User: What surface does this minibinder cover on its target, a DUF7768 domain-containing protein from an unclassified Campylobacter?

Target: MKNVKRIYVCSPYTALKEFGDNVVRLYALKALKSANAFYADDRVELFSPVLTNMYTCEHLSHDEAMQICFAQLRSCDELFIGGELRTTFFSKGITMEYKFAKEQGVPVVFEDEIFKRFYEKEVSHAKA

Starting binder: MSDDDDDDEDDKSFMKKKIKLFIDLLKDLASEDEDEEFASELTSAVTELEKLMDDEDDESSFKFIMKEIDKVYDILERYRRKKRR

Predicted starting complex, target first:
Amino acid sequence: MKNVKRIYVCSPYTALKEFGDNVVRLYALKALKSANAFYADDRVELFSPVLTNMYTCEHLSHDEAMQICFAQLRSCDELFIGGELRTTFFSKGITMEYKFAKEQGVPVVFEDEIFKRFYEKEVSHAKA
Amino acid sequence: MSDDDDDDEDDKSFMKKKIKLFIDLLKDLASEDEDEEFASELTSAVTELEKLMDDEDDESSFKFIMKEIDKVYDILERYRRKKRR
Repeated sequence: MKNVKRIYVCSPYTALKEFGDNVVRLYALKALKSANAFYADDRVELFSPVLTNMYTCEHLSHDEAMQICFAQLRSCDELFIGGELRTTFFSKGITMEYKFAKEQGVPVVFEDEIFKRFYEKEVSHAKA
Repeated sequence: MSDDDDDDEDDKSFMKKKIKLFIDLLKDLASEDEDEEFASELTSAVTELEKLMDDEDDESSFKFIMKEIDKVYDILERYRRKKRR
């Protein structure tokens, strides 16, 4: 019985890497805390691709690392986008994950309306 | 070929697209909210960002754009807390 949802919890990586691994980990933990609060009444398994992959994919190109992330995302029930606006909105990796989730039919869940409205502009240009 | 693409150009194109989407978000929020101070803050930010976007895309202009966006994040975080009520 699949009563526990697996949640792919996005966090920024590339834009923060210049500030050191500790900053990358801090923001991944912040994203997990946001997801934990958001899903407090749900039965969920929270998954951080950044914390899982950051030391095991260093020998890979960006594209190769993203393919691993996409495989992990495809195995999740939902993609969660939240955390801090300034580090999330301009993340190339999170933008790619969002587009992949939309293409694959993985439900995307936003922490709040600001995140939702920003990211929905990325794919809302289909002409009616 | 003039204006050839390379890895730096791809990153610039991504950032420019994101900045334009960010400006569009600010315009929508400014037009929808009845709080005149909030709408005025966003409108001022849009005006400054559009000027900076017109000033040719180099490292100096990009740094100023990102500094202006950083100020707007504080405004948006206040908006997020307001909307949770």

Reply: It covers a hydrophobic patch formed by the target's Leu85, Phe89, Phe90, Ile114 and Phe118, bordered by charged residues including Arg86, Lys92, Arg117, Lys121 and Glu122. The binder lays its first and third helices across it. All structures and binding outcomes here are computed predictions, and none comes from an assay.

User: The first trial is D24E/Y73I. The binder's Asp24 rests against the target's Lys121, and Tyr73 against its Leu85 and Arg86. What happens?

Reply: The design ranks higher and becomes the parent sequence, the best so far, on which new replacements are made. Glu24 and Ile73 keep the same partners. A longer acid may suit the target's lysine, or compact isoleucine may fit better beside its Leu85, but the two effects cannot be separated.

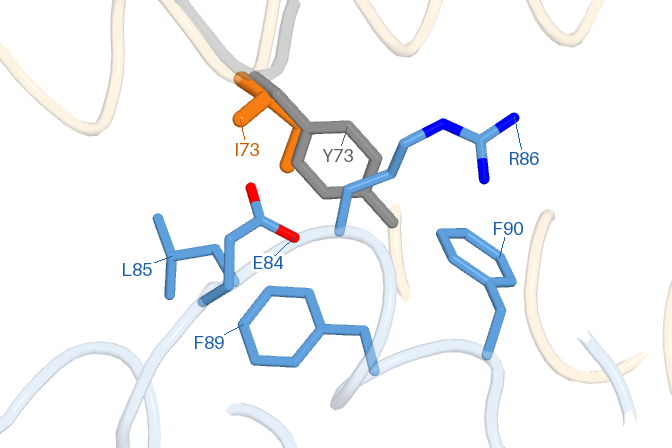
Y73I near the target's Leu85, Arg86 and Phe89, with the old side chain gray, the new one orange and target residues blue. Each close-up shows one of several predicted models, with close polar atoms joined by dashes; a bond that most other predictions lack is treated as absent in the text.

User: What about F14V/D70E? Phe14 lies against the target's Phe90, Ser91, Lys92 and Thr95, while Asp70 forms a salt bridge with its Arg86.

Reply: This pair ranks lower, so the parent sequence stays. Val14 has no stable contact, Glu70 only grazes Arg86, and the first helix loses packing on the target's Phe118. Valine is probably too short to replace the ring, though the lost salt bridge may also matter.

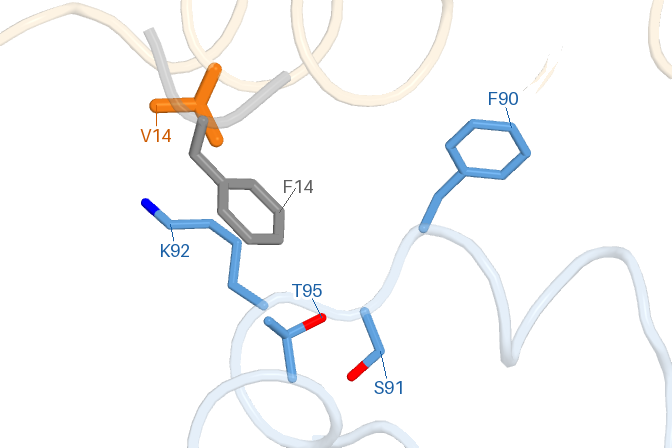
F14V beside the target's Phe90, Ser91, Lys92 and Thr95.

User: I69K/I73Q changes the third helix, where Ile69 touches the target's Phe90 and Ile73 its Leu85 and Arg86. How does it fare?

Reply: It ranks far lower. Lys69 still meets Phe90, and Gln73 hydrogen-bonds to the Leu85 backbone while touching Arg86 and Phe90. Burying two polar groups against a greasy surface likely costs more in lost hydration than that bond repays.

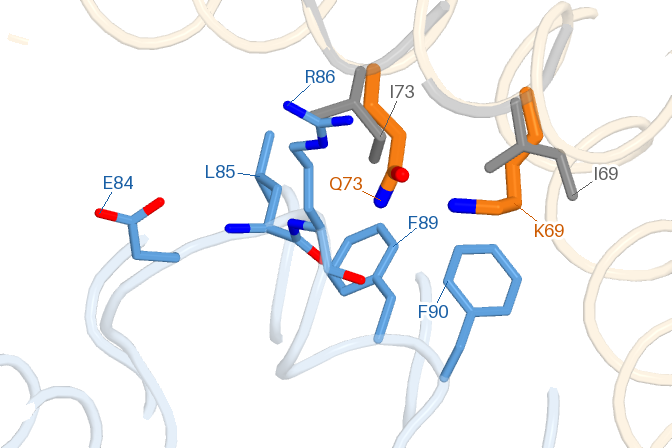
I69K/I73Q near the target's Leu85, Arg86 and Phe90.

User: And D10E/D70Q? Asp10 has no lasting target contact, and Asp70 pairs with the target's Arg86.

Reply: The ranking is about the same, and neither replacement is kept. Glu10 brushes the target's Lys92, while Gln70 hydrogen-bonds to Arg86, perhaps standing in for the salt bridge.

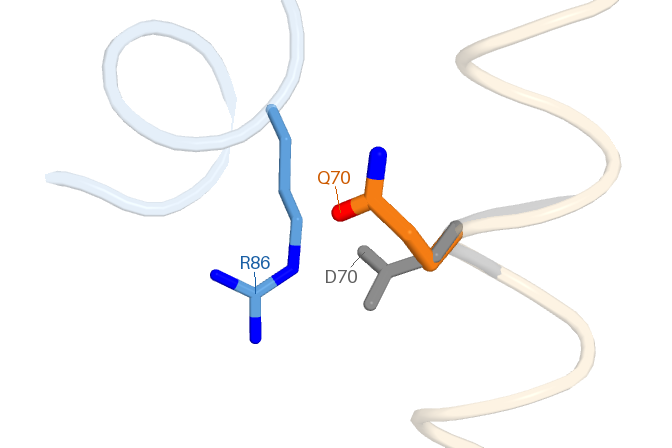
D70Q beside the target's Arg86.

User: What does I69M do alone, where isoleucine sits against the target's Phe90?

Reply: The design ranks lower. Met69 keeps that contact, but the binder's Leu25 loses the target's Phe89. A rigid, branched side chain may fit here better than flexible methionine.

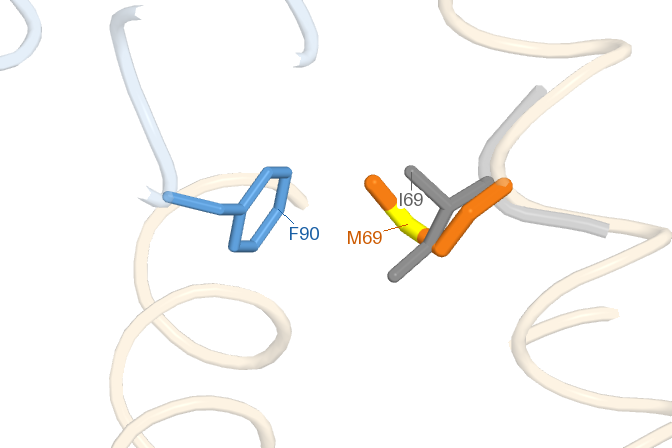
I69M beside the target's Phe90.

User: F14P replaces the ring lying on the target's Phe90, Ser91, Lys92 and Thr95. What follows?

Reply: It ranks lower. Pro14 makes no persistent contact, and the salt bridge from the binder's Asp11 to Lys92 disappears. Like valine, proline leaves this surface uncovered, suggesting that the ring matters, and it may also distort the helix.

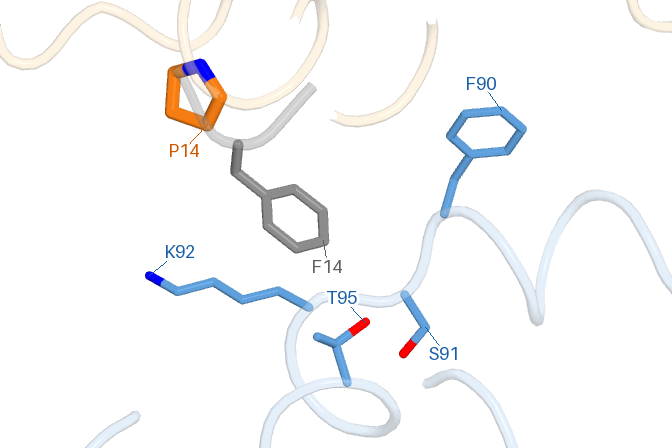
F14P with the target's Phe90, Ser91, Lys92 and Thr95.

User: How about L21N? Leu21, in the first helix, touches the target's Phe118, Lys121, Glu122 and His125.

Reply: This ranks higher and joins the parent sequence. Asn21 stays against Phe118 and Lys121 and hydrogen-bonds to Glu122, while the binder's Lys18 and Ile73 gain packing on the target's Phe89. Because the position lies at the charged border of the patch, a small polar amide plausibly suits it better than leucine.

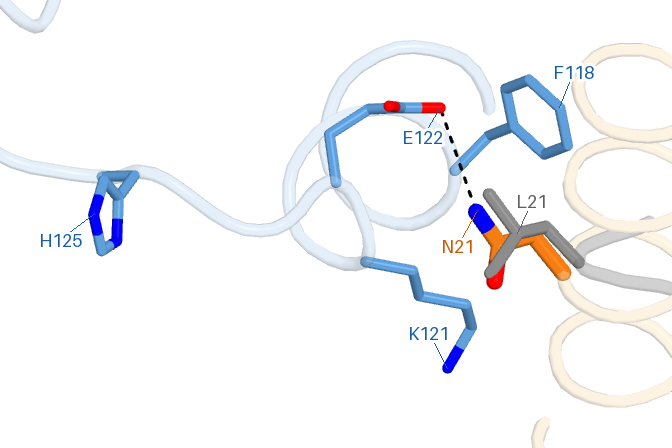
L21N among the target's Phe118, Lys121, Glu122 and His125.

User: Its neighbor Phe22 contacts the target's Phe89 and Phe118. What comes of F22L?

Reply: The design ranks higher, so Leu22 is carried forward. It touches both rings, and the binder's Leu76 gains contact with the target's Leu85. A smaller hydrophobic residue may let both helices settle more comfortably on the patch.

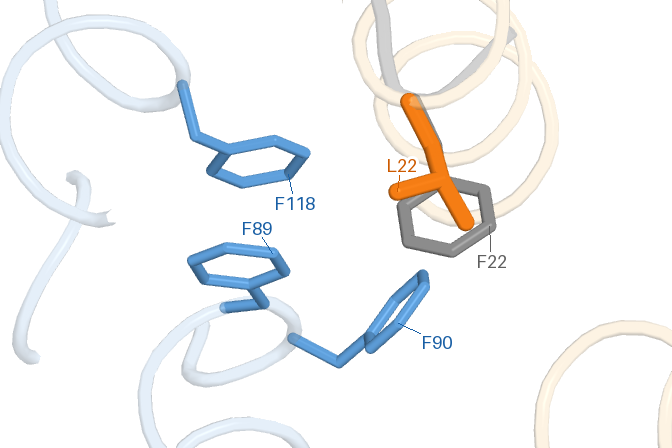
F22L near the target's Phe89, Phe90 and Phe118.

User: Asp10 now just grazes the target's Lys92. Does D10E alone change anything?

Reply: It ranks about level and is not kept. Glu10 also only grazes Lys92, so the extra length seems to add nothing at this edge.

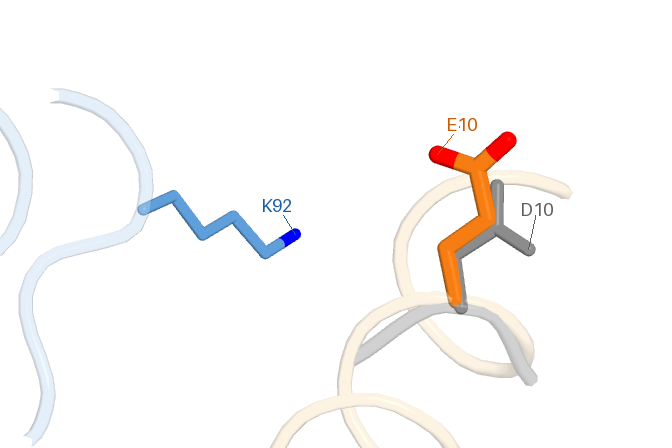
D10E near the target's Lys92.

User: Leu25 lies against the target's Arg117 and Phe118. What is the result of L25E?

Reply: That ranks far lower. Glu25 keeps both contacts and adds a salt bridge to Arg117, but the binder's Asn21 loses Phe118 and its Leu29 loses the target's Ile114. The cost of partly burying a carboxylate beside an aromatic ring probably outweighs the new charge pair.

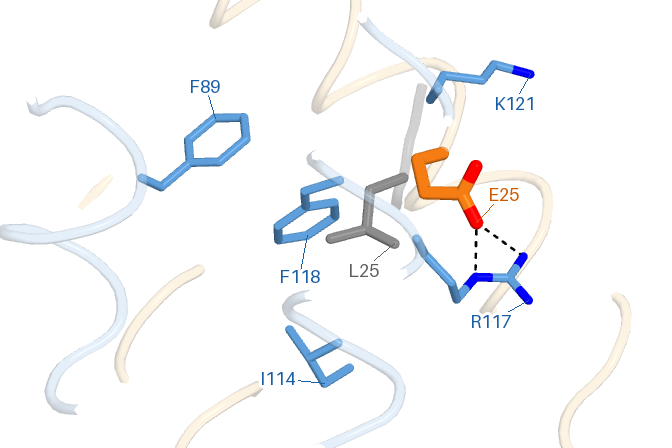
L25E among the target's Ile114, Arg117 and Phe118.

User: Consider K18A/E77Y. Lys18 touches the target's Phe89, Phe90 and Phe118, hydrogen-bonds to its Thr95 and Phe89 backbone, and pairs with its Glu122. Glu77 rests on the target's Leu85, near the like-charged Glu84.

Reply: The combination ranks lower. Tyr77 gains hydrogen bonds to Glu84 and the Leu85 backbone, but Ala18 retains only Phe90. Losing the lysine, whose carbon chain packs while its amine bonds, is the likelier cause, although this trial does not isolate it.

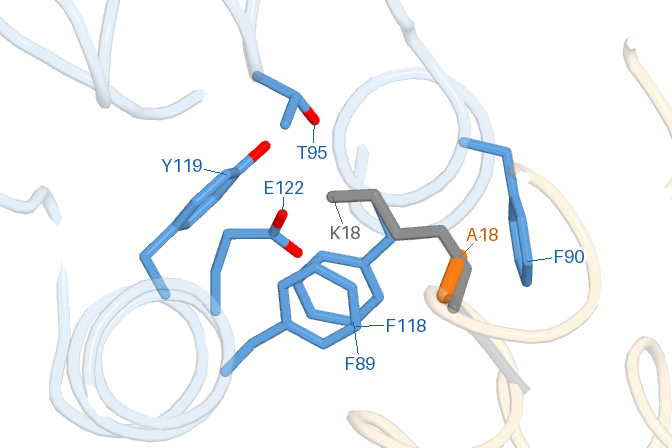
K18A among the target's Phe89, Phe90, Thr95, Phe118 and Glu122.

User: What of I19T, where isoleucine only skims the target's Phe90?

Reply: The ranking is essentially unchanged, and the parent sequence keeps Ile19. Threonine skims the same ring, suggesting that this position contributes little to the interface.

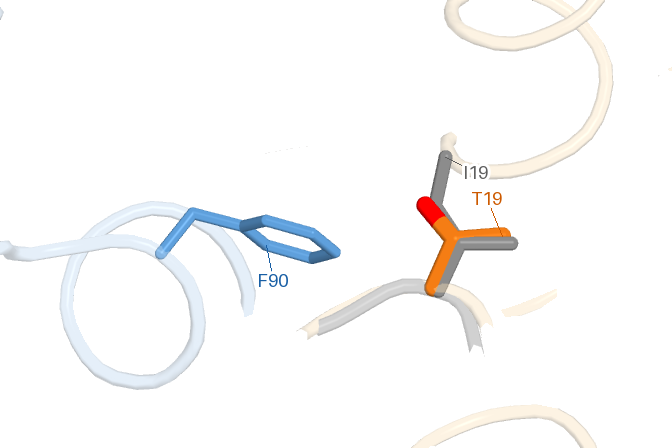
I19T near the target's Phe90.

User: I19T/E24K combines that replacement with a charge reversal at Glu24, which leans on the target's Lys121. How does it compare?

Reply: It ranks lower. Lys24 still touches Lys121, but the binder's Asn21 no longer does, and its Lys18 loses the target's Phe89. Since I19T alone is neutral, E24K is the probable cause, perhaps through repulsion between the lysines.

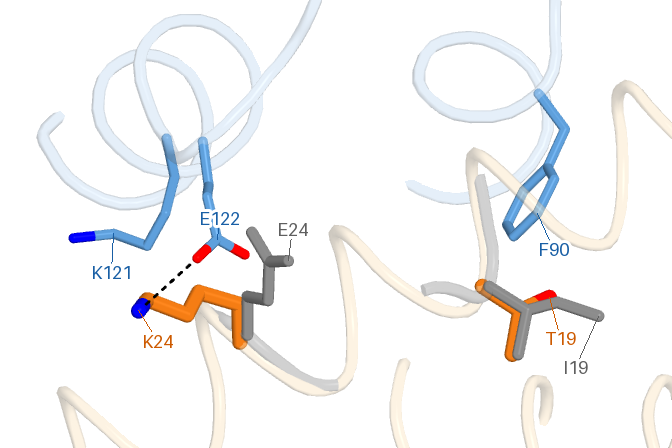
I19T/E24K with the target's Phe90, Lys121 and Glu122.

User: Glu32 forms a salt bridge with the target's Arg117. What does E32W give?

Reply: A design that ranks lower. Trp32 hardly reaches the arginine, so a charge pair is apparently given up without useful stacking in return.

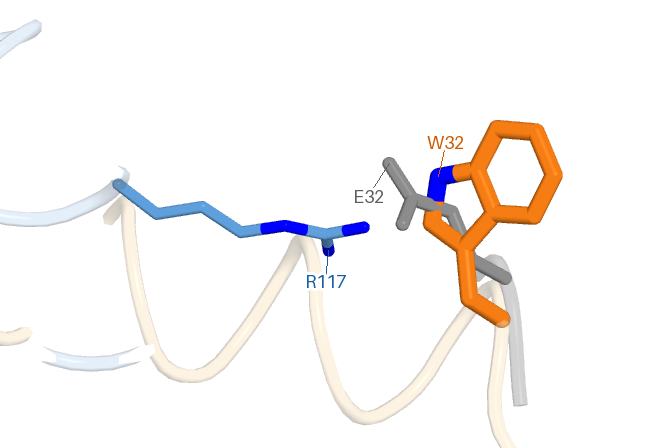
E32W near the target's Arg117.

User: And N21P/E32L? Asn21 touches the target's Phe118 and Lys121 and bonds to its Glu122, while Glu32 pairs with its Arg117.

Reply: Together they rank lower. Pro21 touches the same residues without the hydrogen bond, and Leu32 makes only glancing contact with Arg117. Either lost polar interaction could be responsible, as could proline straining the helix.

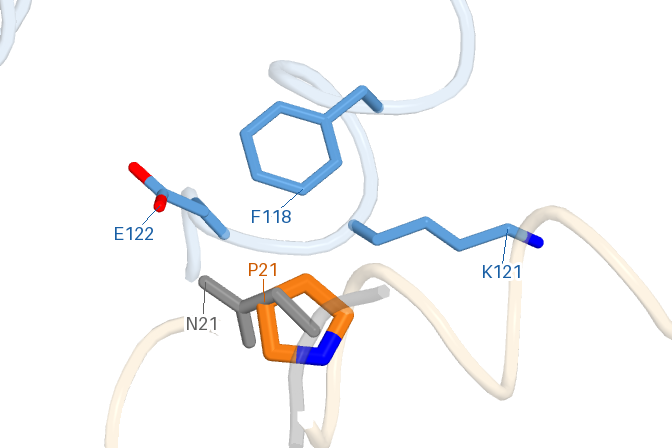
N21P beside the target's Phe118, Lys121 and Glu122.

User: Asp28 makes a salt bridge with the target's Lys121. How does D28L do?

Reply: It ranks lower than the parent sequence. Leu28 lies against the target's Arg117 instead, and the salt bridge is gone. This positively charged border seems to prefer an acid to added hydrophobic contact.

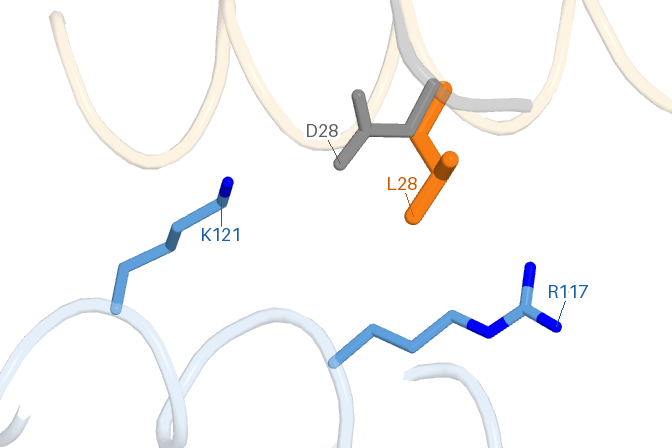
D28L with the target's Arg117 and Lys121.

User: K18P/L22W alters Lys18, with its bonds to the target's Phe89, Thr95 and Glu122, and Leu22, which touches the target's Phe89 and Phe118. What happens?

Reply: The design ranks far lower. Trp22 reaches the target's Phe89, Phe90 and Phe118, but Pro18 holds no stable contact, and the binder's Phe14 loses most of its packing. Lost lysine bonds, a disturbed helix and crowding by tryptophan could all contribute.

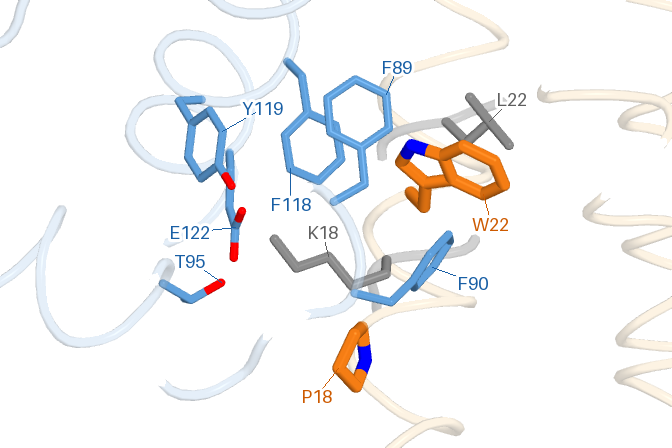
K18P/L22W among the target's Phe89, Phe90, Thr95, Phe118 and Glu122.

User: What about S40A/D57K? Ser40, in the second helix, and Asp57, in a loop, have no regular contact with the target.

Reply: The ranking hardly moves, and the parent sequence stands. Neither new residue engages the target, which probably explains why.

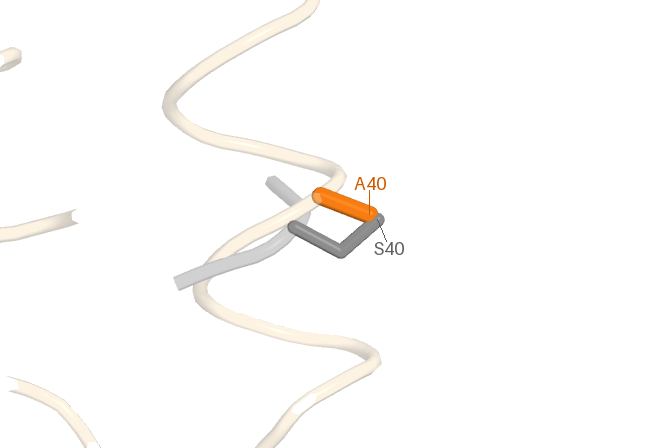
S40A, with no target residue close enough to draw.

User: In L22R/M66L, Leu22 starts against the target's Phe89 and Phe118, and Met66 just brushes its Arg86. Where does this trial land?

Reply: It ranks far lower. The binder cannot be placed reliably on the target, so there are no new contacts to interpret. Forcing arginine's charge among aromatic rings is a plausible cause, but an effect of M66L cannot be excluded.

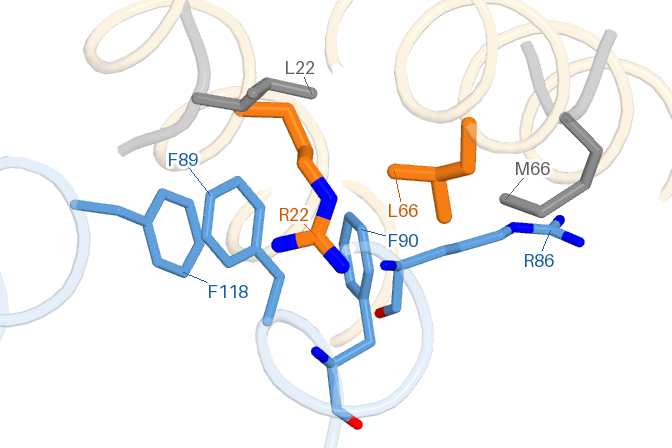
L22R/M66L laid onto the parent sequence's pose, near the target's Arg86, Phe89, Phe90 and Phe118.

User: Which design is best overall?

Reply: The one carrying L21N/F22L/D24E/Y73I, which ranks far higher than the start and has a confidently predicted interface.

Final binder: MSDDDDDDEDDKSFMKKKIKNLIELLKDLASEDEDEEFASELTSAVTELEKLMDDEDDESSFKFIMKEIDKVIDILERYRRKKRR

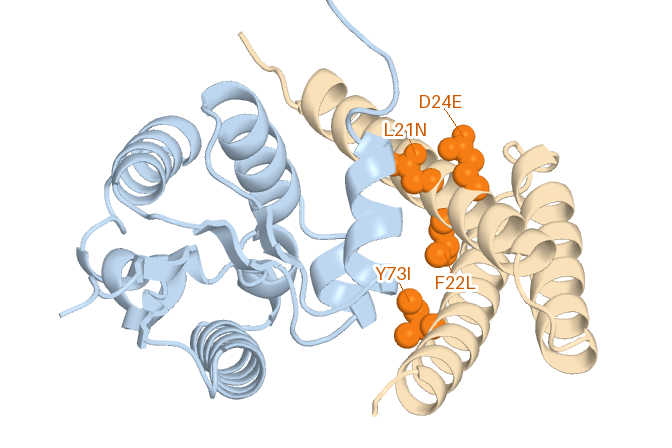
The final complex, with the target pale blue, the binder pale orange and side chains that differ from the start as orange spheres.

User: So what does this target want from a binder?

Reply: The predictions favor a hydrophobic center, with the binder's aromatic Phe14 and branched Ile69 on the target's Phe90, and leucines at 22 and 25 on its Phe118. Ile73 fits this pattern, though it ranks higher only in a trial shared with Glu24. Position 18 appears to need lysine's combination of packing and polar bonds.

Around that center, they favor a small amide at 21 bonding to the target's Glu122, and acids at 24, 28 and 32 facing its Lys121 and Arg117. The binder's Asp70 pairs with the target's Arg86, though glutamine seems tolerated. Its Arg80 pairs with the target's Glu111 and Asp112, but no trial tests that position.

The predictions argue against charges at 22, 25 or 69, prolines in the first helix, small residues at 14 or 18, and hydrophobic or basic residues in place of the border acids. A new salt bridge or hydrogen bond is not expected to improve binding when it comes at the price of a good hydrophobic fit.